# Fitting a minibinder to the proline-rich loop of YjcF

A phenylalanine sits among prolines on a loop of YjcF, a bacterial acetyltransferase of the GNAT family. That loop, a neighboring strand and a nearby histidine form the site for a 74-residue minibinder.

The target sequence: MKKTSNKSASLTQPTPNVRSKAHYQVKQVRWDSSEAVAIRQVRIAVFVEEQNVPREEEFDAIDPHAYHVVAYDANGQPCGTGRLYPDPFHPEWARIGRMAVLRGARGTGCGAAVMRALLAEAWKQGFRTVVLSAQVHAIGFYQRFGFVPYGAHYLDVNIPHQSMKLVMTHKPDEA

The starting binder: MELTPEEARVEAAKRSIEEFLRWLRERGADDLAREVEREYRKILSALERGEITVDEFEEAIIDLFFESRRRFIR

A model of the two together, with the target as the first chain:
Amino acid sequence: MKKTSNKSASLTQPTPNVRSKAHYQVKQVRWDSSEAVAIRQVRIAVFVEEQNVPREEEFDAIDPHAYHVVAYDANGQPCGTGRLYPDPFHPEWARIGRMAVLRGARGTGCGAAVMRALLAEAWKQGFRTVVLSAQVHAIGFYQRFGFVPYGAHYLDVNIPHQSMKLVMTHKPDEA
Amino acid sequence: MELTPEEARVEAAKRSIEEFLRWLRERGADDLAREVEREYRKILSALERGEITVDEFEEAIIDLFFESRRRFIR
Repeated sequence: MKKTSNKSASLTQPTPNVRSKAHYQVKQVRWDSSEAVAIRQVRIAVFVEEQNVPREEEFDAIDPHAYHVVAYDANGQPCGTGRLYPDPFHPEWARIGRMAVLRGARGTGCGAAVMRALLAEAWKQGFRTVVLSAQVHAIGFYQRFGFVPYGAHYLDVNIPHQSMKLVMTHKPDEA
Repeated sequence: MELTPEEARVEAAKRSIEEFLRWLRERGADDLAREVEREYRKILSALERGEITVDEFEEAIIDLFFESRRRFIR
């Protein structure tokens, strides 16, 4: 069976680059469970293989403590992930990190489904301020959720980053 | 003289746990803050004696923060 690019730019096709939702099931995955392989698969594909982060630097001591989610596509395949944890410098703030969506799932609502699940969990745990470090090219994605930039850009692993903050004044929408 | 990368990592970890101690004290968690400070001093002393690496120091500080914060909240 041959798999080719599933993104078609054909003028007769209604789907390429469209913003229509695909259906994603987002579930918590505990780091100490057999399902955590899904987290590792997505993060390796995005950060290690695409972005050239050394494998030994991708996983860290935060992972066993964080709340992780995985987005699964209609075929039950993992396609997105992210993690949520208290910010060590501001223990009353939640931090989101390791947001990753497989290339084939980008632009289809996968990242938004992951973000909604993490914000809902942050609210449930009592957080009202959420922070993250966005790659500069992704600032627009986070702005749609109400994150605003603060501080200057900075480099992390030679990639420009921007700190962003969301103050949640209302319970966030669940998926 | 500028800090080496490892020295900068150590200083960042120290600042994070010191901020956490302030955070606990501001909220009246003085018994827990004393426990956290005691554990932090043990970890720092082990680093200074060369008994643990900078990686092990960072991991221990991270574990101390999350485990102690979990005890503070419900």

Every structure and outcome here comes from computation, with no laboratory measurement behind it. Binder helix 1 lies against the target's F89, P91 and E92, while helix 3 runs from the target's A61, I62 and H65 across Y85 and P86 to the loop. Each mutant is compared with the template, the best design up to that point.

## Helix 3 against the prolines

What happens with F65W, in binder helix 3? The mutant is predicted to bind better, and it becomes the template. Phenylalanine packs against the target's P86, D87, P88 and P91. Tryptophan keeps all of these and adds a hydrogen bond to the backbone of P88. Proline rings make good partners for aromatic faces, and the indole probably gains by offering both a broad face and an NH donor.

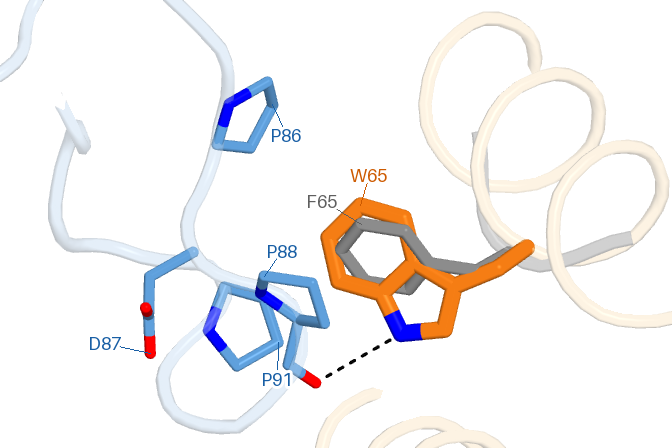
F65W beside target P86, D87, P88 and P91, with the old side chain in gray, the new one in orange and target residues in blue. In every panel, a dashed line is a polar contact in that particular model; the text goes by what most predictions agree on, which may be fewer bonds.

How about R69M, one turn along the helix? Predicted binding falls sharply, so the template keeps its arginine. That side chain lies against the target's P86, P91 and F127 and hydrogen-bonds to the P91 backbone. Methionine touches only P91. Its flexible, nonpolar chain seems a poor substitute for arginine's flat, polar tip.

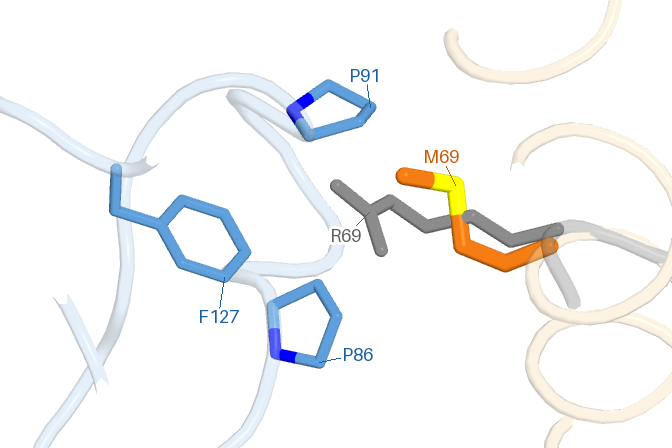
R69M with target P86, P91 and F127.

And R69Y at the same spot? Tyrosine is predicted to boost binding and is carried forward. The contacts don't explain this, since it packs only on the target's P86, giving up F127 and both the packing and the hydrogen bond at P91. One possibility is that a rigid, flat ring sits especially well on proline. Evidently the arginine's hydrogen bond is dispensable.

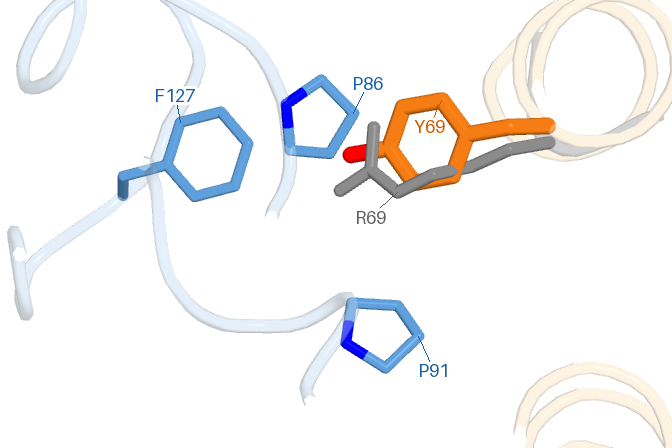
R69Y with target P86, P91 and F127.

## Helix 1 along the loop

What does R15E do in binder helix 1? Predicted binding stays about level, and the mutation is not kept. Arginine and glutamate both rest against the target's F89. Since the charge reverses with little effect, the contact may depend mostly on the carbon stretch that the two share.

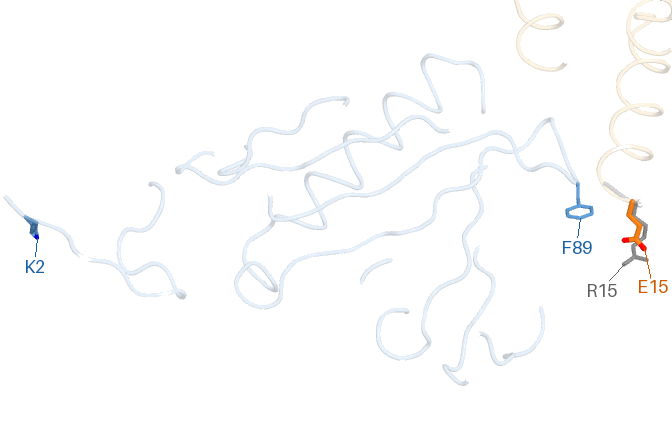
R15E with target K2 and F89.

What comes of pairing E19A with W23F, farther along that helix? Together they are predicted to improve binding, and both enter the template. The glutamate only grazes the target's F89, whereas alanine packs against it. At binder position 23, tryptophan lies on the target's P91 and hydrogen-bonds to E92; phenylalanine loses that bond but packs on both. Smaller, less polar side chains may let the helix settle against the loop, though the credit can't be divided between them.

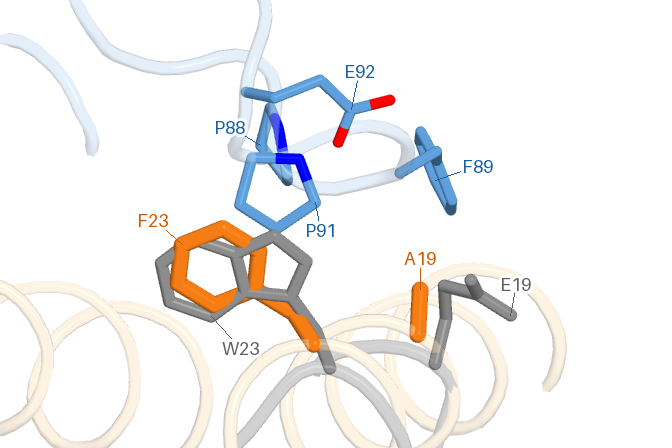
E19A and W23F with target P88, F89, P91 and E92.

Does R15E behave differently on this updated template? Again the predicted binding is essentially unchanged, and arginine stays. Either residue still leans on the target's F89, reinforcing the impression that the sign of the charge matters little here.

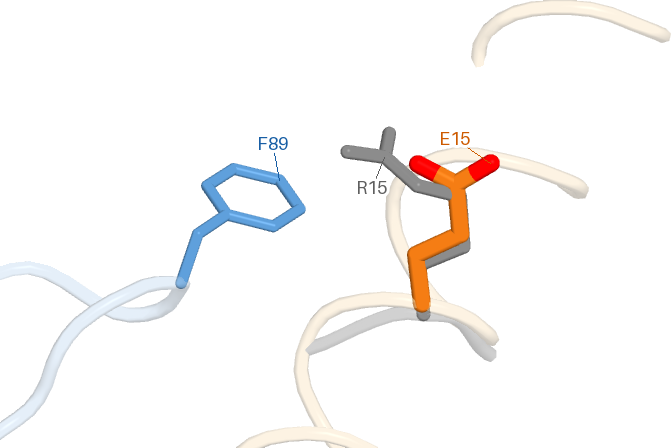
R15E with target F89.

## Around the target's histidine and across the interface

What if F23Y in helix 1 accompanies F66L in helix 3? The pair is predicted to diminish binding greatly and is discarded. In the template, binder F23 covers the target's P91 and E92, while F66 nestles among the target's I62, H65, Y85 and P86. The mutant can't be placed on the target with confidence, so there are no new contacts to read. This comparison alone can't separate the added hydroxyl from the lost ring.

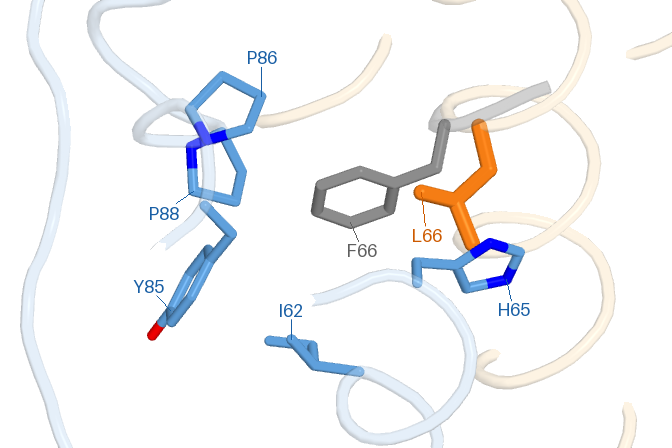
F66L, overlaid on the template's pose, with target I62, H65, Y85, P86 and P88.

How do D63N and R70Q fare together in helix 3? They make little difference to predicted binding, and the template stands. Both original residues hydrogen-bond to the target's H65. Asparagine preserves its bond, while glutamine makes no lasting contact with the target. Neither the charge at position 63 nor the bond from position 70 looks essential, although the two mutations could offset each other.

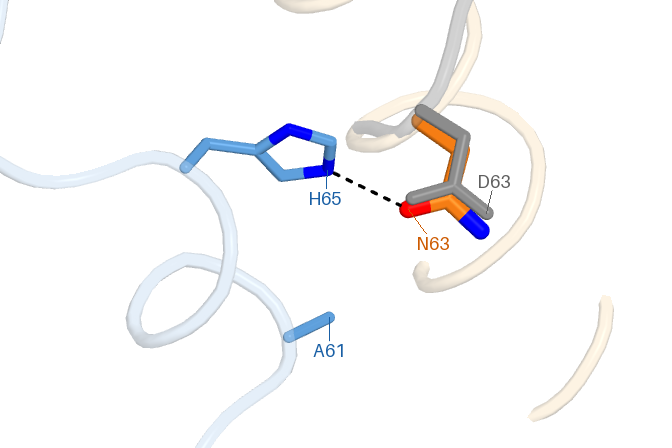
D63N with target A61 and H65.

What about I62N with F66K, also in helix 3? This mutant is predicted to bind far worse and is set aside. The binder's I62 normally packs against the target's A61 and I62, next to the patch that F66 covers. With asparagine and lysine in place, no reliable binding geometry emerges. Burying polar groups against this largely nonpolar surface is probably costly, but either mutation could be responsible.

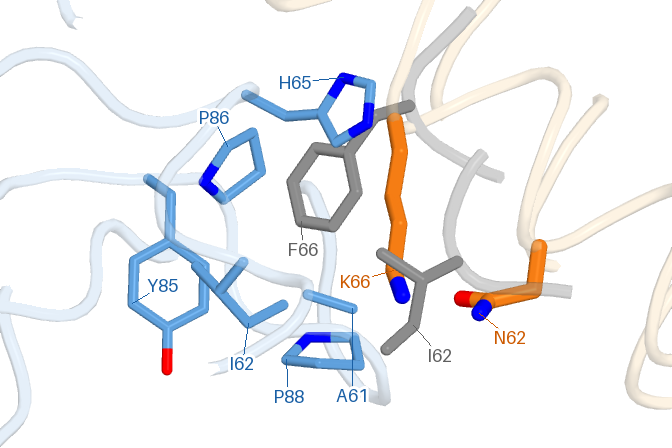
I62N and F66K with target A61, I62, H65, Y85, P86 and P88.

Where does F23P in helix 1 lead? It is predicted to diminish binding, so phenylalanine remains. The ring packs on the target's P91 and E92, whereas proline only brushes P91. Proline has little reach and lacks the backbone NH that a helix uses for hydrogen bonding, so both lost packing and a disturbed helix may contribute.

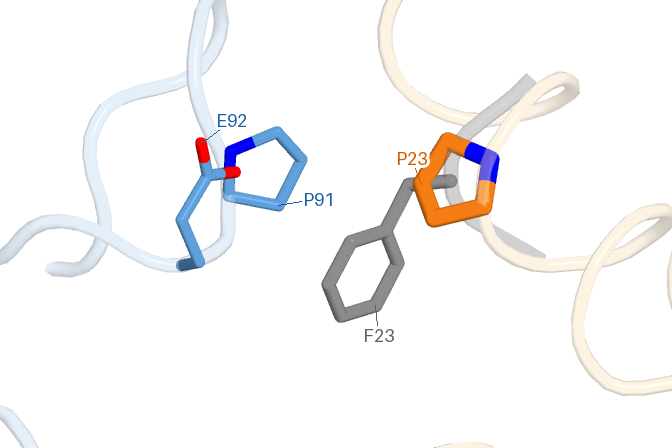
F23P with target P91 and E92.

## The patch between the target's I62 and P86

What does F66L do on its own? Predicted binding drops steeply, and the mutation is dropped too. Phenylalanine's fit among the target's I62, H65, Y85 and P86 gives way to a complex with no dependable arrangement. Leucine is hydrophobic as well, so the patch seems to need the ring's shape or reach. This mutation is enough to account for the earlier result with F23Y, leaving that tyrosine's own effect unknown.

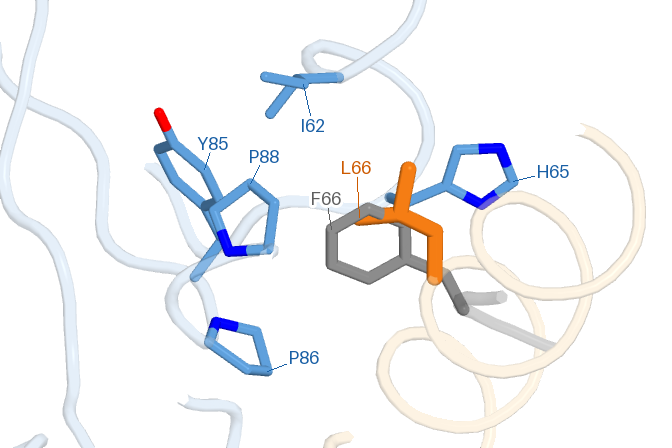
F66L with target I62, H65, Y85, P86 and P88.

And the small, polar side chain of F66S? It too is predicted to bind much worse, leaving the template as it is. Once more the binder finds no convincing position. Serine presumably can't span the gap that phenylalanine fills between the target's I62 and P86.

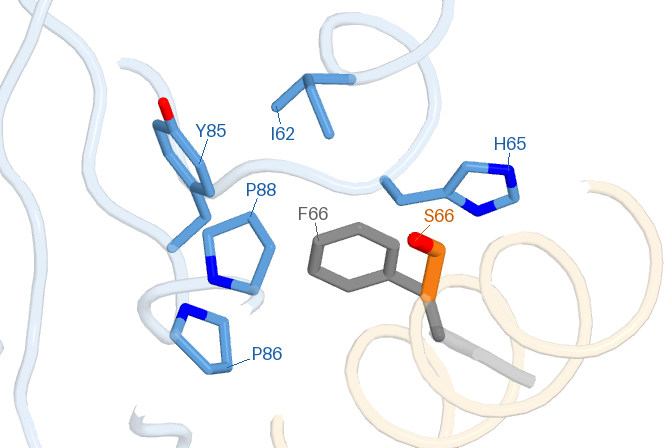
F66S with target I62, H65, Y85, P86 and P88.

How does the larger ring of F66W compare? A large loss of binding is predicted, and F66 stays. Tryptophan still meets the target's H65, Y85 and P86 but loses I62. Elsewhere, binder E59 comes away from target A61, and binder W65 from target D87. The extra bulk may nudge helix 3 out of place, which suggests that size matters here along with aromatic character.

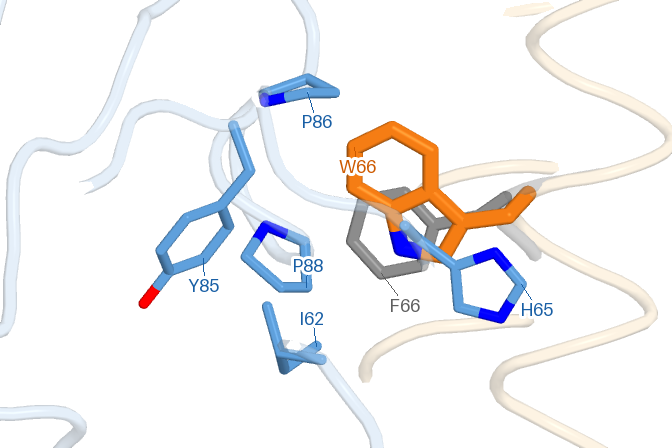
F66W with target I62, H65, Y85, P86 and P88.

## Both sides of the loop

What follows from Y69L in helix 3? Leucine is predicted to weaken binding severely and is not adopted. Like tyrosine, it packs on the target's P86, and the only contact lost is between binder F23 and target E92, which hardly explains so large a drop. Taken with the methionine result, it suggests that position 69 prefers the flat, polar-tipped shape common to tyrosine and arginine.

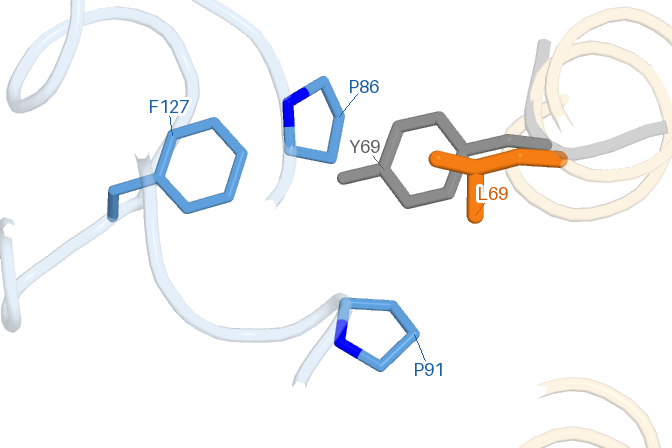
Y69L with target P86, P91 and F127.

What happens when A19V in helix 1 joins Y69G in helix 3? The combination is predicted to bind far worse, and neither mutation is retained. Valine keeps alanine's contact with the target's F89 and also reaches P91, but glycine has no side chain to replace tyrosine on P86. Binder S16 loses its packing on target P88, and binder W65 its hydrogen bond to that residue's backbone. Removing the tyrosine is a plausible cause, though valine could also be crowding the loop.

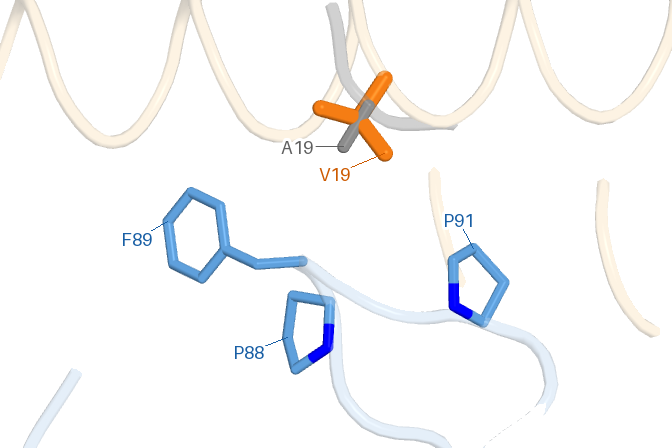
A19V with target P88, F89 and P91.

## What this surface asks of a binder

The best design carries E19A, W23F, F65W and R69Y. It is predicted to bind far better than the starting binder, with a confidently modelled interface.

Its sequence: MELTPEEARVEAAKRSIEAFLRFLRERGADDLAREVEREYRKILSALERGEITVDEFEEAIIDLWFESYRRFIR

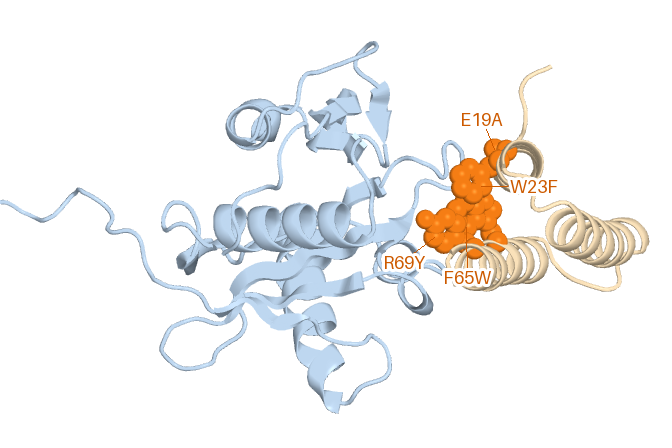
The final complex, with the target in pale blue, the binder in pale orange and side chains that differ from the start as orange spheres.

The predictions favor an aromatic cluster on binder helix 3, gathered around the target's P86. Position 66 wants phenylalanine, with smaller, polar and bulkier replacements all faring badly. Position 65 favors tryptophan, which covers the prolines and hydrogen-bonds to the target's backbone. Position 69 does best with tyrosine and accepts arginine, while methionine and leucine are best avoided. Binder I62 supplies neighboring nonpolar packing, though its importance is never tested alone.

On helix 1, the favored pairing is alanine at 19 against the target's F89 and phenylalanine at 23 against P91 and E92, where proline should be avoided. Charge seems more negotiable at binder position 15 and, judging from one paired change, at 63 and 70. Above all, the predictions favor rings of the right size against this site's prolines and the patch beside them.